# Tuning a minibinder against a Pseudomonas phage tail protein

The target is a phage tail protein from the Pseudomonas aeruginosa group.

Target sequence: MPIYYSDSLSGFIDSDLQSVPVDAVPVDQETHKALLCGQSGANEISMSAGGVLSLKERSRSPLDLAAGERAWRDGELLKTDCFTIRHREELELGVKTTLTSVEFHELLSYRQRLREWPETEDFPMGSERPQTPSCISSAFE

Starting binder: SDERLIEQAYDLMQRTTDFDMSADQFRRLFEAARQNNGGDLDLFFRLLALNDPGFQRLYRDYQKGKDREKFQRLYDQMRDILRRYYDR

All structures and effects here come from a predictive model rather than measurement, so real binding may differ.

## Helix 1 and the neighboring loop

The first mutant is Glu7→Leu + Asn51→Gln. In the starting binder, Glu7 rests against target Leu63, while Asn51 lies on target Gly11 and Phe12 and hydrogen-bonds with Phe12 and Gln39. Predicted affinity increases greatly, and this becomes the working design. Gln51 keeps the same partners, whereas Leu7 extends its reach to target Ala66, Ala67 and Arg70. Leucine plausibly suits this largely nonpolar patch better than a charged glutamate, though neither substitution is tested alone.

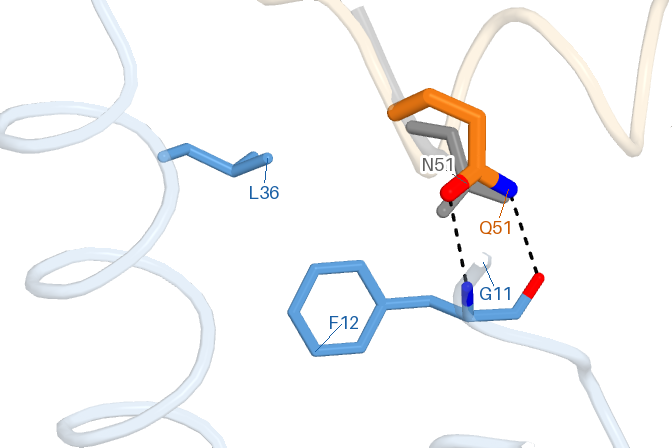
Asn51→Gln beside target Gly11, Phe12 and Leu36, with the old side chain gray, the new one orange and target residues blue. Here and below, any dashes link polar atoms that lie close in one sampled model; the discussion ignores those that don't recur across predictions.

Next comes Gln8→Asp + Gln14→Arg + Asp20→Asn. Neither glutamine has a steady partner; Asp20 hydrogen-bonds to the target's Gly41 backbone and pairs with its Arg58. The combination is expected to enhance affinity and is carried forward. Asp8 forms a salt bridge with target Arg70, and Arg14 with target Asp74 while also touching Ala71. Asn20 holds target Arg58 through a backbone hydrogen bond instead. Better charge matching along helix 1 is the likely benefit.

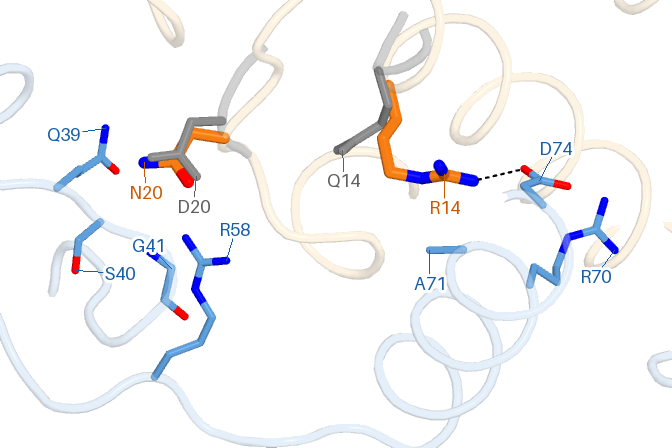
Asp20→Asn and Gln14→Arg with target Gly41, Arg58, Ala71 and Asp74.

Asp11→Tyr + Arg14→Leu + Arg15→Ser + Asn37→His replaces an aspartate paired with target Arg70, two arginines paired with target Asp74, and an asparagine grazing target Gln18. Predicted affinity decreases sharply. Tyr11 and His37 lean on target Arg70 and Gln18 respectively, but Leu14 and Ser15 find no lasting partner. The missing salt bridges probably outweigh that packing.

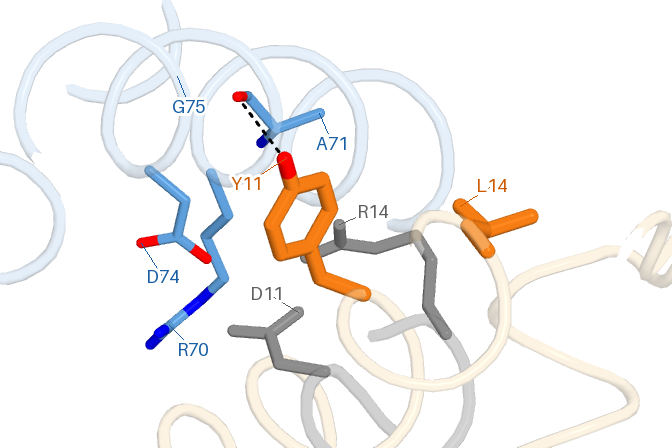
Asp11→Tyr and Arg14→Leu near target Arg70, Ala71 and Asp74.

In Asp8→Ser + Met21→Gln, the aspartate is bridged to target Arg70 and the methionine only brushes target Arg58. This mutant is expected to reduce affinity greatly, and the model cannot place it reliably. Serine cannot supply the charge that Arg70 attracts, but the loop substitution may contribute too.

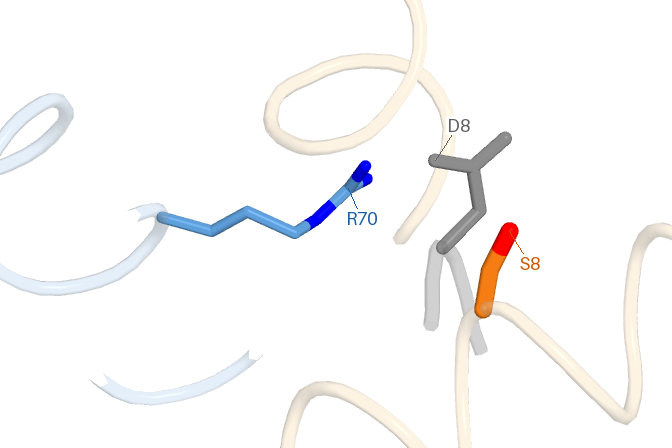
Asp8→Ser near target Arg70, overlaid on the working design's pose.

Arg4→Ala + Arg28→Lys alters a salt bridge to target Glu119 and a hydrogen bond to target Ser10. Predicted affinity is essentially unchanged, so the working design stays. Lys28 preserves the hydrogen bond and adds contact with target Leu9. Ala4 loses the Glu119 bridge, which therefore seems dispensable.

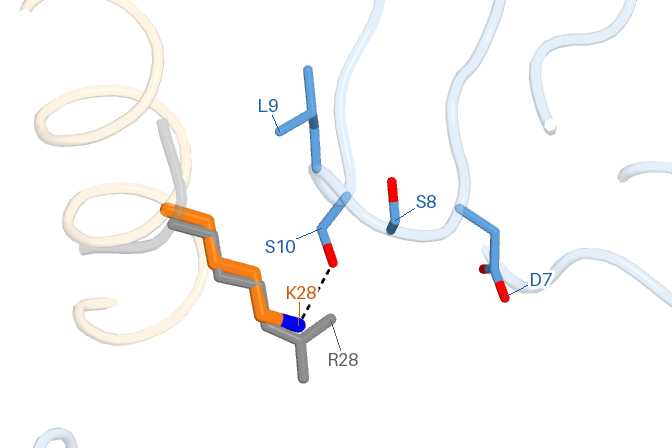
Arg28→Lys alongside target Leu9 and Ser10.

## Helices 2 and 3 and the surrounding contacts

Asn37→Glu + Leu47→Phe changes two marginal contacts: both residues skim target Gln18, and Leu47 also skims target Phe12. Predicted affinity drops steeply. Phe47 settles against Gln18, Glu37 has no stable partner, and binder Asn20, Ala23 and Ala32 lose contacts. The larger ring or added charge may shift the binder's seating.

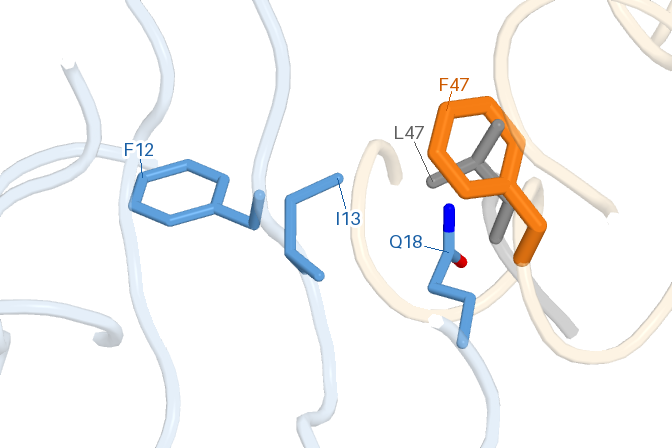
Leu47→Phe with target Phe12, Ile13 and Gln18.

The next mutant is Met21→Trp + Ser22→Tyr + Leu29→Tyr + Leu50→Val. Met21 and Ser22 sit by target Arg58, Leu29 grazes target Leu9 and Gly11, and Leu50 nestles among target Ile3, Phe12, Ile13 and Asp14. A large decrease in affinity is predicted, with no dependable binding arrangement. The added aromatics may crowd the interface, and valine may underfill the leucine's site.

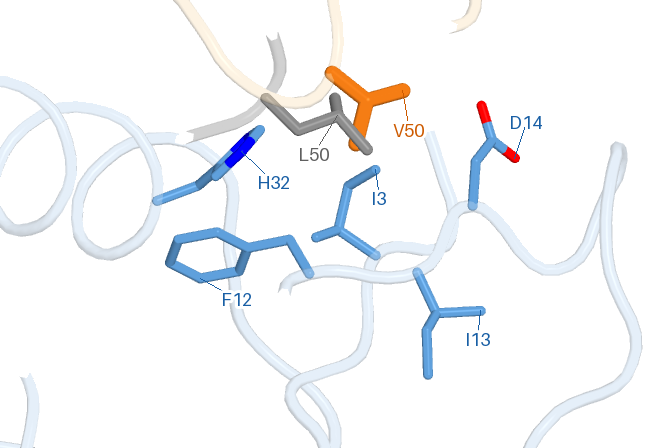
Leu50→Val among target Ile3, Phe12, Ile13, Asp14 and His32.

Tyr10→Trp + Asn20→Ile + Leu43→Ala + Leu50→Gln revisits that site, along with Tyr10 on target Ala67, Asn20 bonded to target Arg58, and Leu43 lightly touching target Leu17. The set is expected to reduce affinity substantially. Gln50 hydrogen-bonds to target Asp14 but leaves Ile3, Phe12 and Ile13, probably a poor trade. Ile20 adds packing on target Gln39 and Ser40, while Trp10 moves to target Leu63, Ala43 loses touch, and helix 1 sheds other contacts.

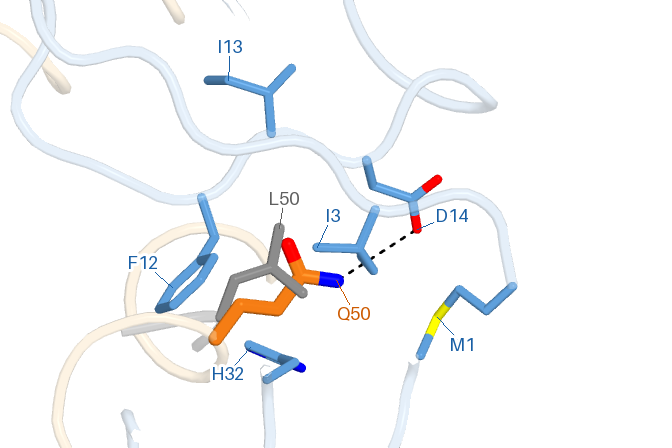
Leu50→Gln with target Ile3, Phe12, Asp14 and His32.

In Arg14→Tyr + Arg15→His + Gln25→Phe + Leu47→Met, the arginines pair with target Asp74, Gln25 hydrogen-bonds to the target's Ser10 backbone, and Leu47 is a light contact. Predicted affinity falls a long way, and the docking becomes uncertain. Removing the charges facing Asp74 is a plausible cause, and phenylalanine also lacks glutamine's hydrogen-bonding amide.

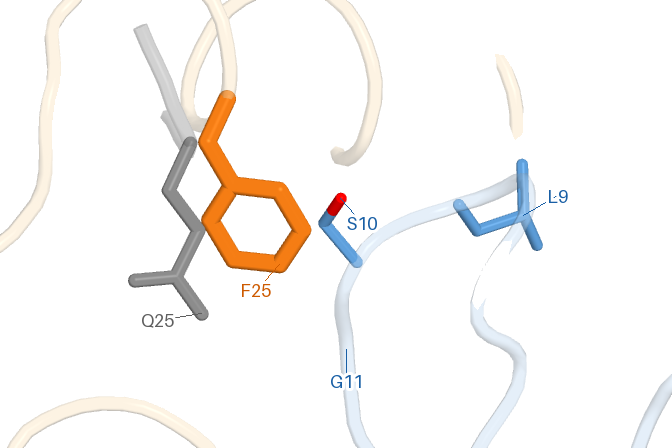
Gln25→Phe beside target Leu9, Ser10 and Gly11.

Ala23→Gln + Leu47→Gly involves an alanine tucked against target Leu63 and Asp64, and the leucine skimming target Phe12 and Gln18. Here predicted affinity decreases heavily, and no trustworthy complex emerges. Glutamine may be too large for the alanine's spot, while glycine could destabilize helix 3.

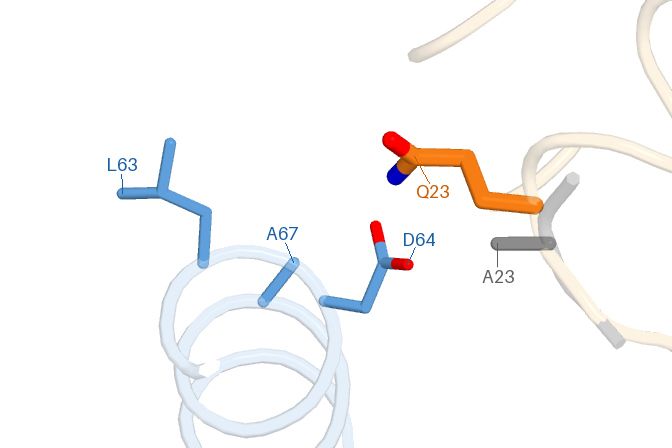
Ala23→Gln against target Leu63, Asp64 and Ala67.

Arg14→Glu + Arg15→Leu + Leu29→Lys + Gln51→Val changes the partners of target Asp74, the light contact near target Leu9, and the glutamine bonded to the target's Phe12 backbone. It is expected to reduce affinity severely, leaving the binder's position unresolved. Glu14 would likely repel Asp74, and valine has no side-chain group for hydrogen bonding.

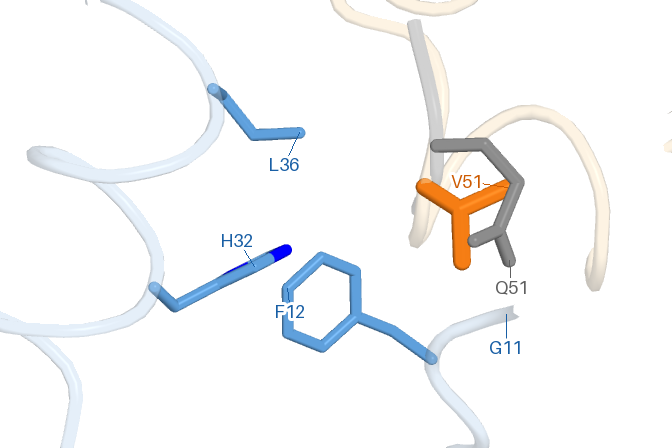
Gln51→Val near target Gly11, Phe12 and Leu36, superimposed on the working design's pose.

Asp24→Glu + Arg28→Lys + Leu29→Arg + Pro53→Leu comes next. Asp24 contacts target Ser61 and Asp64, Arg28 bonds to target Ser10, Leu29 brushes target Leu9, and Pro53 rests on target Leu36. Predicted affinity increases, making this the working design. Arg29 hydrogen-bonds to the Leu9 backbone, Leu53 meets target Cys37, Lys28 packs against Ser10, and Glu24 makes only faint contact. Binder Gln25 switches to the target's Ile45 backbone. Arginine's long reach to a backbone carbonyl may help, but the credit cannot be divided.

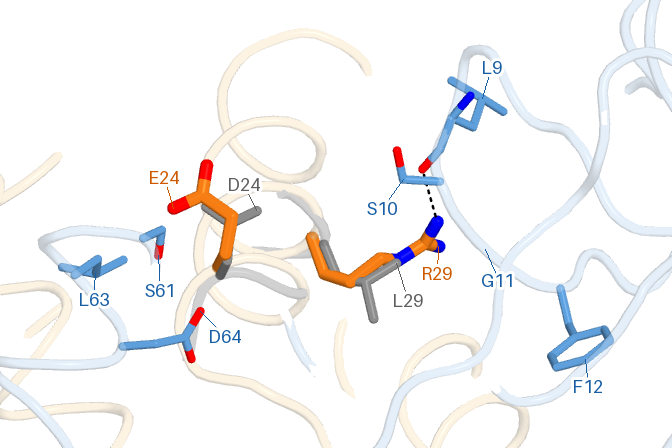
Asp24→Glu and Leu29→Arg with target Leu9, Ser10, Ser61 and Asp64.

In Gln25→Tyr + Leu50→Lys + Asp52→Val + Leu53→Met, the original residues respectively bond to target Ile45, fill the site by target Phe12, graze target Leu36 and Gln39, and touch target Cys37. Predicted affinity is much lower. Lys50 gains a salt bridge to target Asp14 but gives up the nonpolar contacts, and Tyr25 trades its hydrogen bond for packing on target Ser10. Val52 stays marginal and Met53 adds Leu36. Charge appears a poor replacement for packing at position 50.

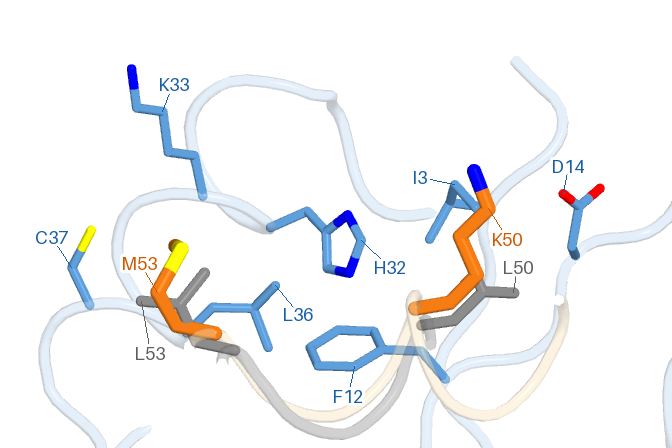
Leu50→Lys and Leu53→Met near target Phe12, Asp14, Leu36 and Cys37.

## The central loop and the two flanks

Met21→Leu + Ala32→Val + Met78→Leu concerns residues with little interface role: Met21 just reaches target Gln39 and Arg58, and the others have no regular partner. Expected affinity holds about level, and the mutant is not adopted. Val32 picks up target Leu9, while the leucines behave like the methionines. These conservative swaps seem too peripheral to matter.

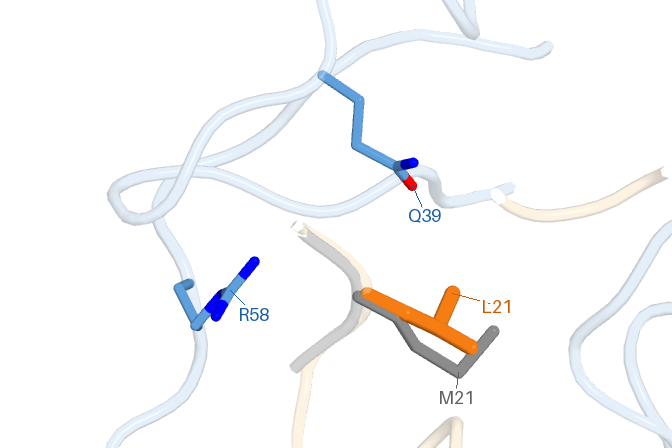
Met21→Leu beside target Gln39 and Arg58.

Arg15→His + Met21→Ser + Arg27→Phe + Gln51→Tyr affects a bridge to target Asp74, that light loop contact, packing on target Leu63, and the bond to target Phe12. Predicted affinity decreases markedly, without a credible bound orientation. Histidine, usually neutral, would pair poorly with Asp74, and tyrosine may not fit where glutamine meets the backbone.

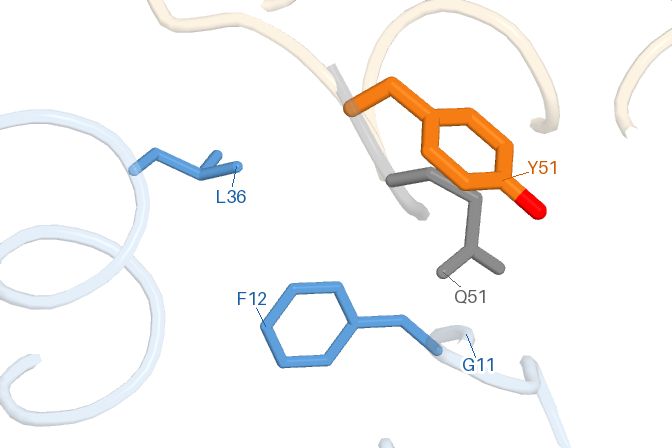
Gln51→Tyr with target Gly11, Phe12 and Leu36.

With Leu7→Met + Arg14→Phe + Gln51→Thr, the starting contacts are Leu7 on target Leu63, Ala67 and Arg70, Arg14 on target Ala71 and Asp74, and Gln51 on target Gly11 and Phe12. The mutant is expected to reduce affinity greatly. Thr51 keeps the hydrogen bonds but packs less, and Met7 retains only Leu63. Phe14 covers target Ala67, Gly68 and Ala71, yet the salt bridges from binder positions 8 and 14 disappear, suggesting a poorer grip by helix 1.

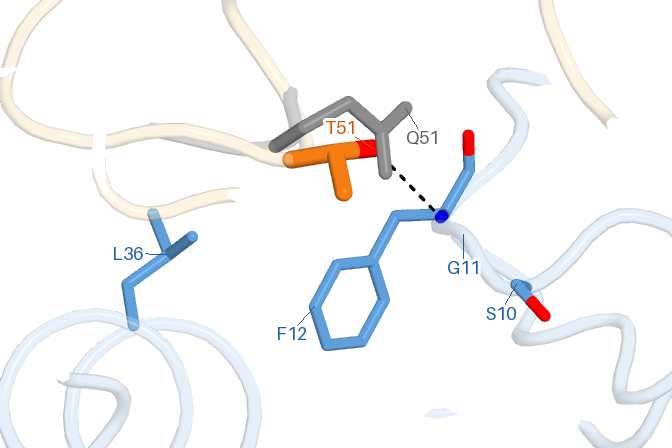
Gln51→Thr near target Ser10, Gly11 and Phe12.

Glu3→Phe + Leu7→Tyr replaces two residues that share target Leu63. Predicted affinity decreases. Phe3 makes no persistent contact, Tyr7 touches target Ala66 instead of Ala67, and binder Asp11 loses its bridge to target Arg70. The rings may be too bulky to let the helix sit as before.

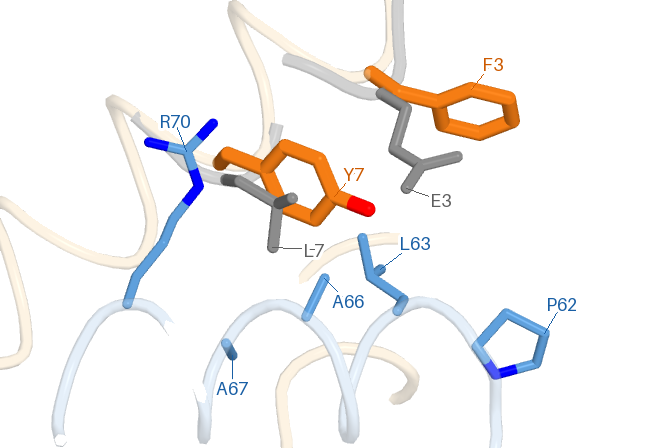
Leu7→Tyr and Glu3→Phe with target Leu63, Ala66, Ala67 and Arg70.

Arg27→Ile + Leu50→Met + Asp52→Asn alters contacts with target Leu63, the Phe12 site, and the fringe at target Leu36 and Gln39. The expected reduction in affinity is large. Ile27 and Met50 keep the old partners and Asn52 remains marginal, so local contacts do not explain it. Farther away, binder Glu3 leaves Leu63 and Asp8 loses its bridge to target Arg70.

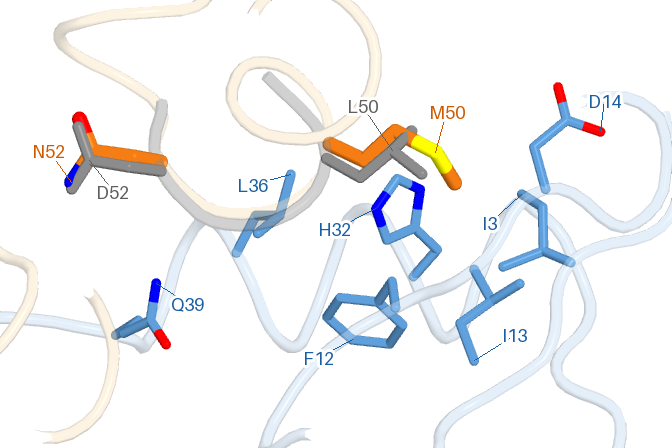
Leu50→Met and Asp52→Asn near target Phe12, His32, Leu36 and Gln39.

## What the predictions favor

The best design carries Glu7→Leu + Gln8→Asp + Gln14→Arg + Asp20→Asn + Asp24→Glu + Arg28→Lys + Leu29→Arg + Asn51→Gln + Pro53→Leu. Its interface is confidently modelled, and its predicted affinity is far above the starting binder's.

Final binder: SDERLILDAYDLMRRTTDFNMSAEQFRKRFEAARQNNGGDLDLFFRLLALQDLGFQRLYRDYQKGKDREKFQRLYDQMRDILRRYYDR

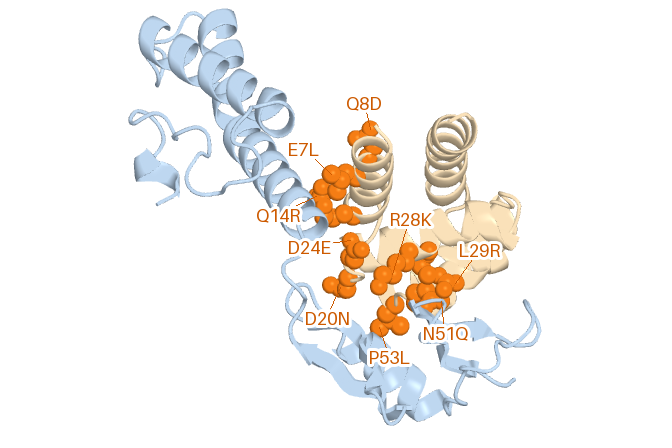
The final complex, with the target pale blue, the binder pale orange and side chains that differ from the start as orange spheres.

Because substitutions came in groups, individual preferences are inferences. On helix 1, the predictions favor leucine at position 7 against target Leu63 and Ala67, aspartates at 8 and 11 facing target Arg70, and arginines at 14 and 15 facing target Asp74. In the middle, they favor a small residue at 23 and hydrogen-bond donors at 25 and 29 for the target backbone. On helix 3, they favor leucine at 50 among target Ile3, Phe12, Ile13 and His32, with glutamine at 51 bonding to the Phe12 backbone.

Binder positions 4, 28, 32 and 78 look more forgiving. The changes to avoid are removing or reversing the charges facing target Arg70 and Asp74, putting a polar side chain at position 50, and crowding positions 7, 23 or 51 with bulkier residues.